Designing a minibinder against a group 1 truncated hemoglobin

The target is the group 1 truncated hemoglobin of Bailinhaonella thermotolerans.

Target sequence: MDLSVYERLGGSYTLARVIPHFYVRLLTDSALAGRLRGVDVGRLACRQLEFLGALMGGPPMGRDVDLAGAHRRLGITDGDFDRAVAHLAESLRAHGATAEEAEVVVECVGLFRDQIVSAPVDTA

Starting binder sequence: SEAVNKILALVKFLINPLSKLNPKLGEKFKEIIDEGVDGADPDDIIKEILSVDPGTDNPQIRGLVEDLKEHGVTFAEALKKKREEAAQ

Predicted starting complex, target first:
């Protein structure tokens, strides 16, 4: 069986649950909530559904994603990024992902760290 | 506060897929959330949210209702806090 993680978890209906769960965790985390100031989370959720779906083996996005532009003004540090992907892993696990599947997804998101982090602490 | 409006947006985002699978349940959650936005007591909103019966064994519908209950309660709690702050 060559089901993607996307298909195994239930496709778009499961991701539609994962994404709000993820953002509510970010919004209720006092260390991260300020990074979302001025963000239209409803629009971001729609974009994230498409992006994460493609990363998980679902339908490809029909156009390029400007991750750097989408995150430029948020001031995301490496520490913020690590904390946020831990929330994503927890949201995936809460919606049926195994620990291994959640790790694979977080690793794939991690490939985009440099496009998302605005001021990495260790870049001297 | 911003947090209330952002949680509201996420709750509304989640109502959409529920409405596609079961329009009556989607409308029920929308009505409850709208009552909260319109000034209903957040404690009453929490009771209404938690009382929603999915009425089916369909796991996709039950999962969406479960998440809407969780995030709807978070919305109502944030609304309560915002209104308490405004009253000080």
């Amino acid at each position: 069986m060559d089901l993607s993680v996307y298909e195994r978890l239930g496709g778009s209906y499961t991701l539609a649950r994962v994404i709000p769960h993820f953002y509510v965790r970010l919004l209720t985390d006092s260390a991260l909530a300020g990074r979302l100031r001025g963000v239209d989370v409803g629009r971001l959720a729609c974009r994230q559904l498409e992006f994460l779906g493609a990363l998980m083996g679902g339908p490809p996005m029909g156009r390029d994603v400007d991750l750097a532009g989408a995150h430029r003004r948020l001031g995301i540090t490496d520490g913020d990024f690590d904390r946020a992907v831990a929330h994503l892993a927890e949201s995936l696990r809460a919606h049926g992902a195994t620990a291994e599947e959640a790790e694979v997804v977080v690793e794939c998101v991690g490939l985009f760290r440099d496009q998302i982090v605005s001021a990495p602490v260790d870049t001297a | 506060s911003e947090a209330v409006n952002k949680i509201l947006a996420l709750v509304k985002f989640l109502i959409n897929p529920l409405s596609k699978l079961n329009p009556k349940l989607g409308e029920k959650f929308k009505e409850i959330i709208d009552e909260g936005v319109d000034g209903a007591d957040p404690d009453d909103i929490i009771k209404e949210i938690l009382s929603v019966d999915p009425g089916t064994d369909n796991p996709q519908i039950r999962g969406l209702v479960e998440d809407l209950k969780e995030h709807g309660v978070t919305f109502a709690e944030a609304l309560k806090k915002k209104r308490e702050e405004a009253a000080q």

All structures and binding outcomes described here were computed, and none was measured.

1. The mutations A3L, F13M and Q60K together ranked higher than the starting design. In binder helix 1, the longer Leu3 reached target Leu27, while Met13 kept the old phenylalanine's packing against target Pro20 and Ala45 but gave up Ala16 and Cys46. In helix 4, Lys60 still lay against target Tyr13 and added a hydrogen bond through its own backbone. The new hydrophobic contact may have helped, though no mutation was tested alone. This variant became the template, the design on which further mutations were made.

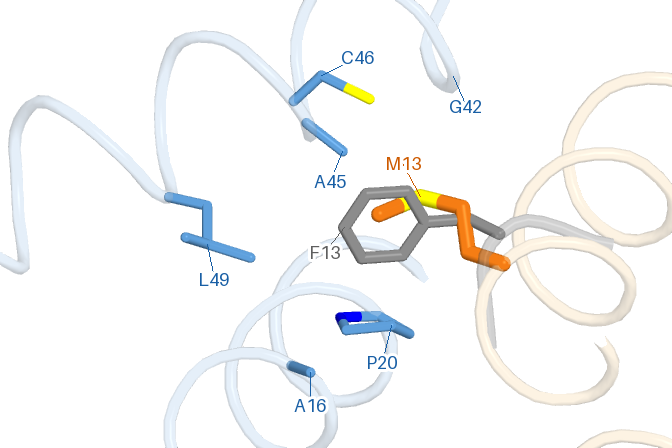
F13M near target Ala16, Pro20 and Ala45, with the old side chain gray, the new one orange and target residues blue. Throughout, dashed lines are the polar contacts of just the one model drawn; the discussion ignores those that don't recur across predictions.

2. Combining K6I, L14N, K60P and G63E was predicted to be severely damaging. No reliable complex emerged, so only the old contacts offer clues. Binder Lys6, in helix 1, had packed against target Leu27, Leu36 and Val41 and hydrogen bonded to the backbone of Leu36 and Val39. An isoleucine side chain cannot donate such bonds, and proline at binder position 60 may also have disturbed helix 4.

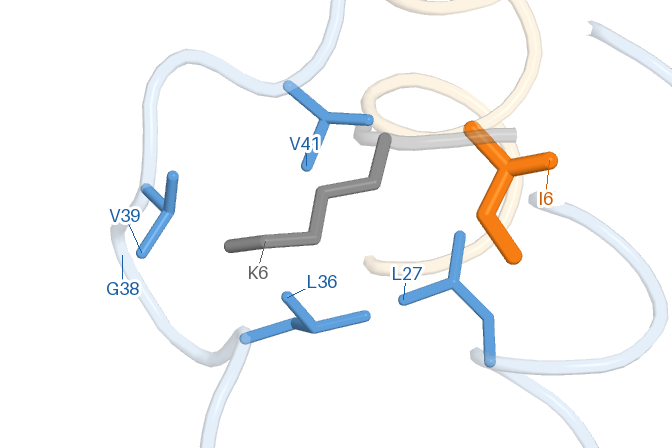
K6I beside target Leu27, Leu36, Val39 and Val41.

3. With E2Q, I7F, K60V and G63A, the variant ranked far lower, and its placement on the target was uncertain. In the template, binder Gly63 had made a backbone hydrogen bond to target Arg17, and Ile7 had only grazed target Leu27. Added bulk at either binder position might have hindered the approach of the helices.

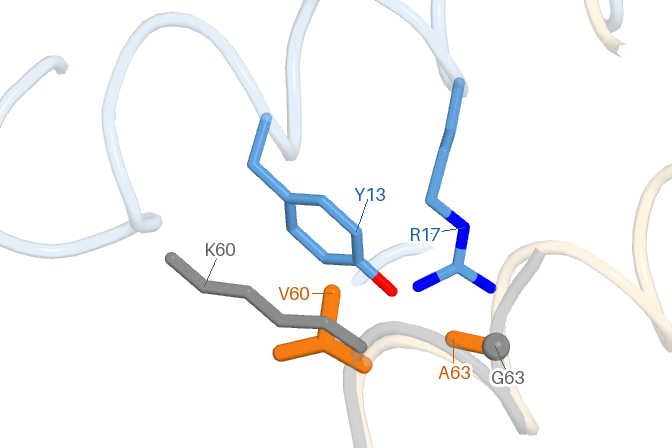
K60V and G63A near target Tyr13 and Arg17, with the variant overlaid on the template's pose.

4. L21F, L64V and K82Y ranked well below the template. Binder Phe21 gained packing against target Tyr13, Val64 touched target Tyr13 and Arg17 as leucine had, and position 82 stayed out of contact. The binder shifted, however. The shorter, branched valine may have seated helix 4 differently, but the contacts alone did not explain the drop.

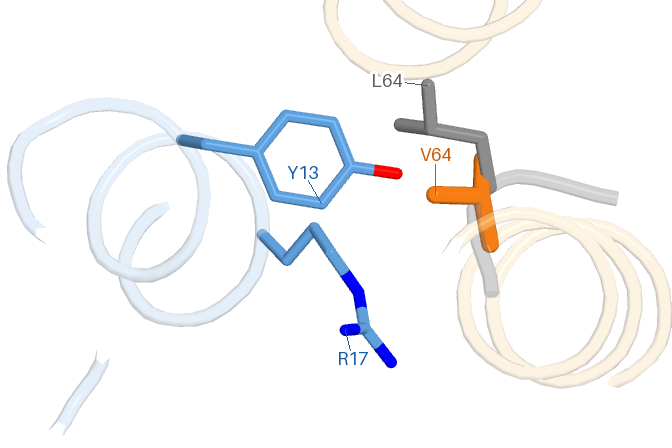
L64V beside target Tyr13 and Arg17.

5. The set L3Q, L14V, K60E and H71Q was predicted to be very damaging and yielded no trustworthy pose. Binder Leu3 had covered target Leu27, Leu14 had met target Arg17 and Pro20, and His71, in helix 4, had rested on target His21 and Val24. Polar or shorter replacements probably suited these largely nonpolar contacts poorly.

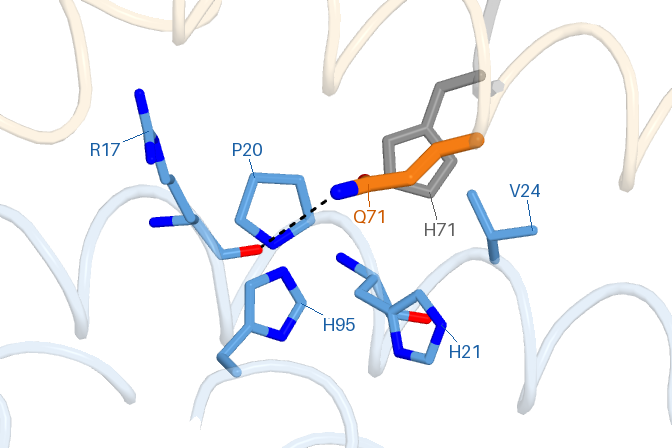
H71Q near target Pro20, His21 and Val24.

6. P17L, L21F, S51A and H71L were predicted to be advantageous together. In binder helix 1, Leu17 reached target Ala16 and Phe21 met target Tyr13, where the template's residues had made no lasting contact. Leu71 retained target His21 and Val24 and added Pro20, while Ala51, in helix 3, stayed clear of the target. Binder Glu70 gained a hydrogen bond to target His21, and Leu14 lost touch with target Arg17. Broader hydrophobic coverage was a plausible cause, as was removing a proline from a helix. All four mutations entered the template, including L21F, which had been part of the lower-ranked variant 4.

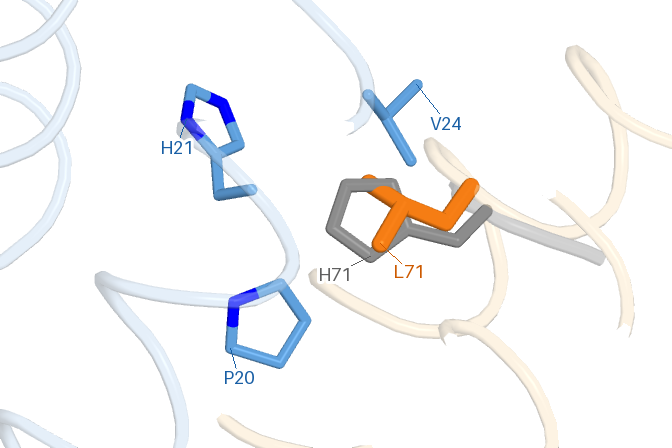
H71L beside target Pro20, His21 and Val24.

7. A variant carrying K6Y, L10Y, L64W and L71V ranked far lower than the new template. It could not be placed with confidence. Binder Leu10, in helix 1, had nestled among target Pro20, Tyr23, Val24 and Val41. Large aromatic rings there and at binder positions 6 and 64 may have overfilled the interface.

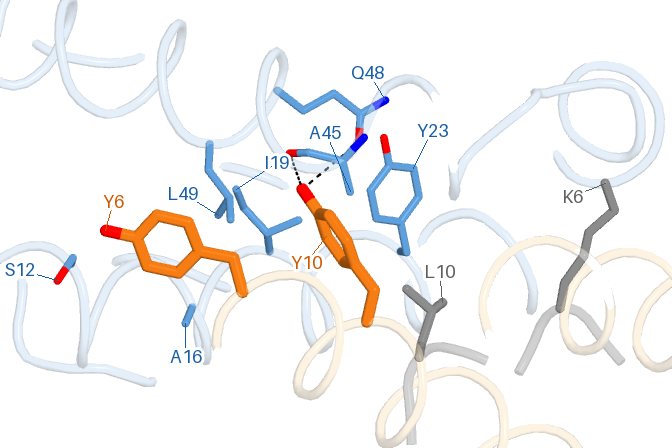
L10Y and K6Y, with target Ala16, Ile19, Tyr23 and Ala45 among the residues drawn.

8. Introducing K6E, L10V, F21I and G63D was predicted to be highly damaging. Binder Glu6 bonded to the backbone of target Gly38 instead of Leu36 and Val39, and lost Val41; a carboxylate cannot donate to backbone carbonyls as lysine can. The smaller Val10 no longer reached target Tyr23, and Ile21 hardly met target Tyr13. Binder Asp63 leaned on target Arg17 without glycine's backbone bond. Any of these losses could have contributed.

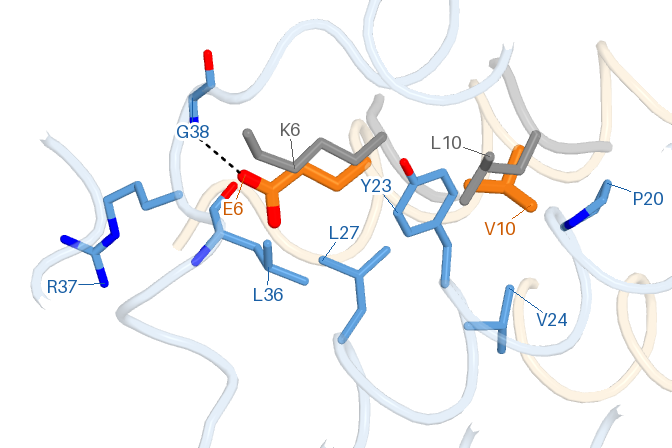
L10V and K6E near target Pro20, Tyr23, Val24, Leu27 and Gly38.

9. L10I, L64Q and L71K sent the variant far down the ranking. No dependable pose was found. Each mutation removed a binder leucine that had packed against the target, and the glutamine and lysine would have brought polar groups toward target Tyr13 and Val24, respectively. Burying such groups without partners is usually costly.

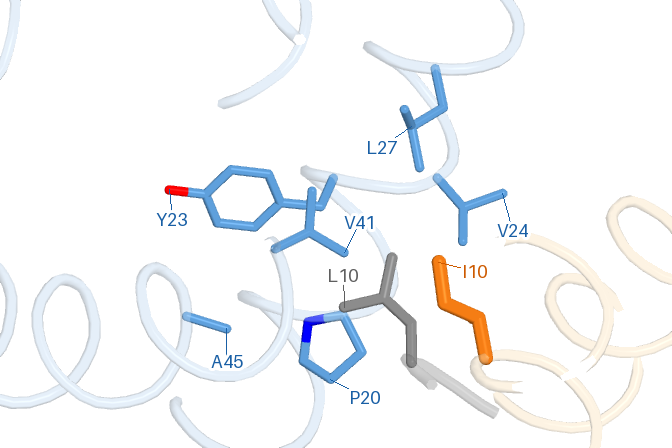
L10I near target Pro20, Tyr23, Val24 and Val41, with the variant superimposed on the template's pose.

10. The variant with G63E, L64Y and E84K ranked much lower. Yet binder Glu63 formed a salt bridge with target Arg17 and a hydrogen bond to target Tyr13, in place of glycine's backbone bond. Tyr64 kept leucine's partners, and Lys84 made no steady contact. The contacts did not account for the result, showing that extra polar interactions need not improve a prediction.

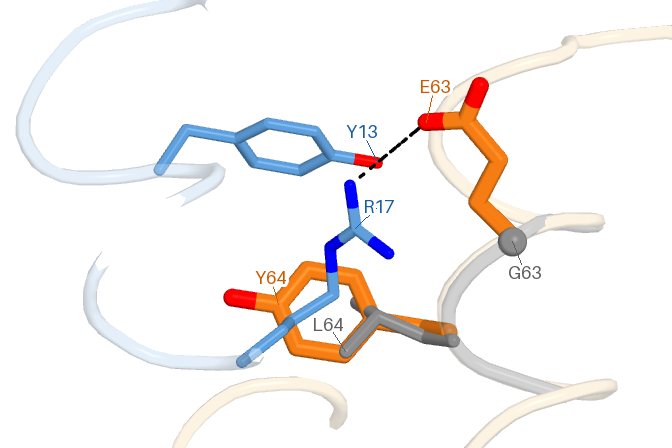
L64Y and G63E beside target Tyr13 and Arg17.

11. Together, E2M, L10I, L14N and K60R were predicted to be strongly damaging. Binder Met2 lost glutamate's hydrogen bond to the backbone of target Gly38, Ile10 lost target Val41, and Leu71 slipped off target His21. Asn14 and Arg60 kept their predecessors' partners. Since isoleucine is the same size as leucine, the change in contacts suggested that shape mattered at binder position 10.

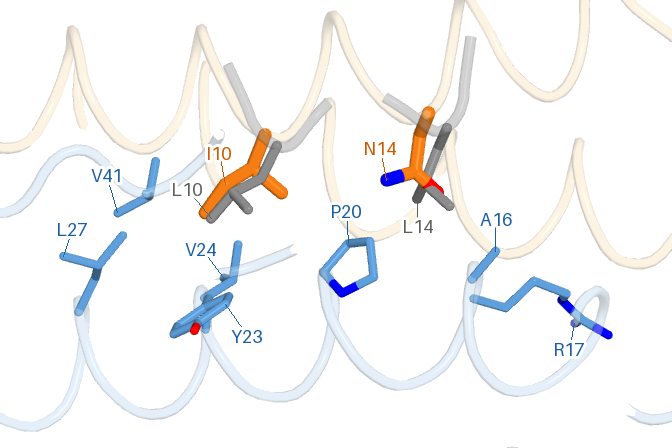
L10I and L14N near target Pro20, Tyr23, Val24 and Val41.

12. E2V, L14F, G63A and L71R ranked far beneath the template, with no convincing binding arrangement. Binder Leu14 and Leu71 had both packed against target Pro20. A rigid ring and a long charged side chain may have fitted badly around this small nonpolar residue.

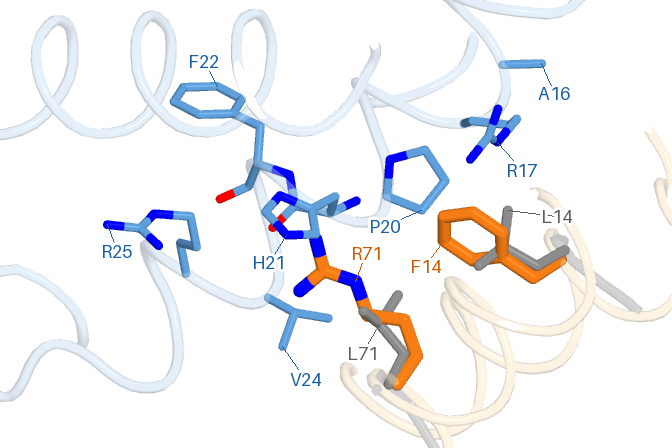
L71R and L14F near target Pro20, His21 and Val24, with the variant laid over the template's pose.

13. Severe damage was predicted for L14W, L17F, F21Y and G63R. The pose was unresolved. The helix 1 mutations enlarged binder side chains that had faced target Pro20, Ala16 and Tyr13, which may have caused crowding. Binder Arg63 would also have put a positive charge near target Arg17.

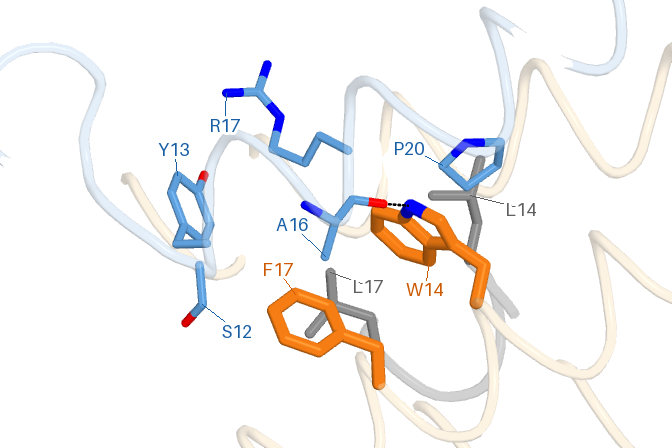
L14W and L17F near target Tyr13, Ala16, Arg17 and Pro20.

14. E2F, L17Q and F21M were predicted to be tolerated, ranking about level with the template. Binder Phe2 exchanged the hydrogen bond to target Gly38 for packing against Ala33 and Arg37, and binder Lys6 also engaged that arginine. Gln17 traded packing on target Ala16 for a hydrogen bond to the backbone of target Tyr13, while Met21 lost steady contact. Gains and losses at the two ends of helix 1 may have balanced. The mutations were not kept.

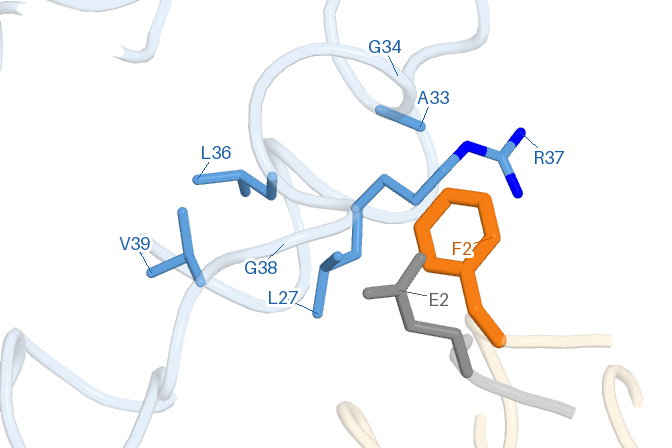
E2F beside target Ala33, Arg37 and Gly38.

15. With E2D, K60A, G63D and L71A, the ranking fell steeply. Binder Ala71 lost leucine's packing on target Pro20, His21 and Val24, and Glu70 lost its bond to target His21. Asp2 and Asp63 only brushed target Gly38 and Arg17, respectively, without the former hydrogen bonds. Ala60 kept lysine's contacts with target Tyr13, so the emptied space at binder position 71 seemed a likelier contributor.

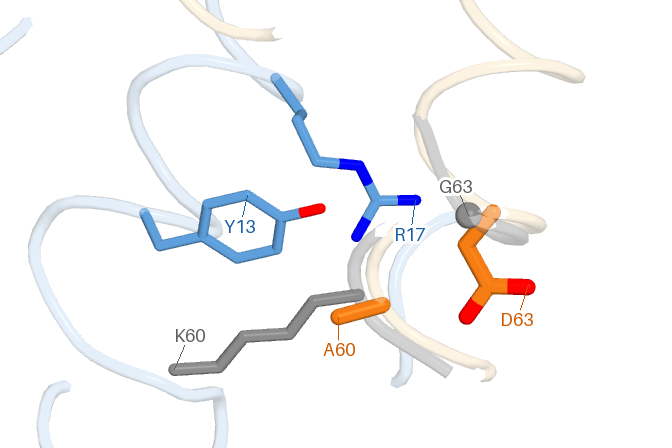
K60A and G63D near target Tyr13 and Arg17.

16. M13F, K60D, G63D and L71I ranked lower than the template. Binder Phe13 regained target Ala16, and Asp60 preserved the contacts with target Tyr13. However, Asp63 lacked the backbone bond to target Arg17, Leu64 lost target Tyr13, and Ile71 lost target His21. The drop was smaller than in variant 15, perhaps because isoleucine still covered target Pro20 and Val24.

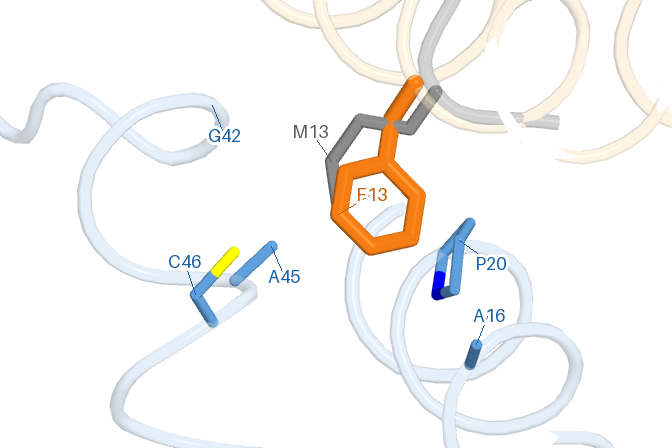
M13F beside target Ala16, Pro20 and Ala45.

17. The combination K6F, M13Y and F21M was predicted to be very damaging and gave no credible pose. F21M had been tolerated within variant 14, which cast suspicion on the other mutations. Binder Phe6 could not reproduce lysine's hydrogen bonds to the target backbone, and tyrosine may have been too bulky or polar for methionine's place against target Pro20 and Ala45.

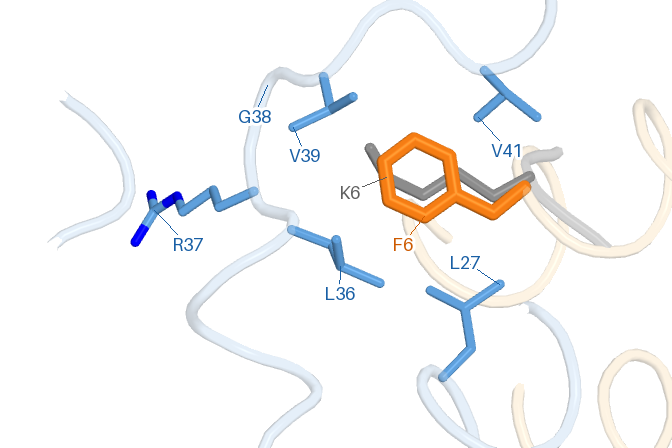
K6F near target Leu27, Leu36, Val39 and Val41.

Variant 6 was the best design overall, carrying A3L, F13M, P17L, L21F, S51A, Q60K and H71L. It ranked far higher than the starting design, and its interface was predicted with confidence.

Final binder sequence: SELVNKILALVKMLINLLSKFNPKLGEKFKEIIDEGVDGADPDDIIKEILAVDPGTDNPKIRGLVEDLKELGVTFAEALKKKREEAAQ

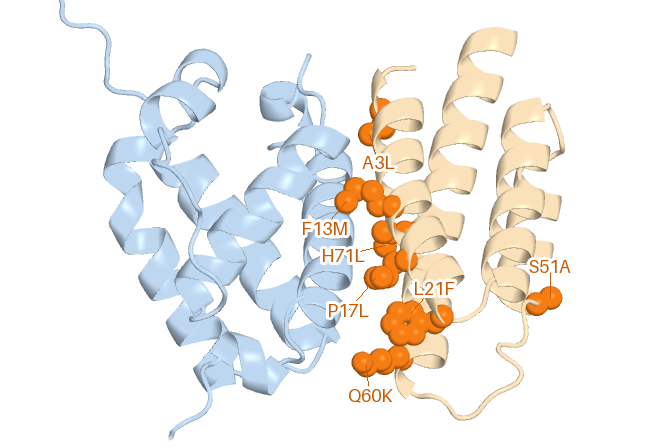
The final complex, with the target pale blue, the binder pale orange and side chains that differ from the start as orange spheres.

Because mutations came in groups, the preferences of single positions remain inferences. The predictions favor a hydrophobic face on binder helices 1 and 4, with leucines at positions 10, 14 and 71 around target Pro20 and at 64 against target Tyr13 and Arg17. Binder Leu3, Met13, Leu17 and Phe21 extend this face, although positions 2, 17 and 21 accepted other side chains when changed together.

Among polar contacts, the predictions favor binder Lys6, whose long chain packs on target Leu27 and Val41 while it bonds to the backbone of Leu36 and Val39. Position 63 appears best left as glycine beside target Arg17. Binder Asp67, never mutated, supplies a salt bridge to that arginine and a hydrogen bond to target His95. The changes to avoid are replacing Lys6, adding a side chain at position 63, and swapping the central leucines for aromatic, polar, shorter or beta-branched residues.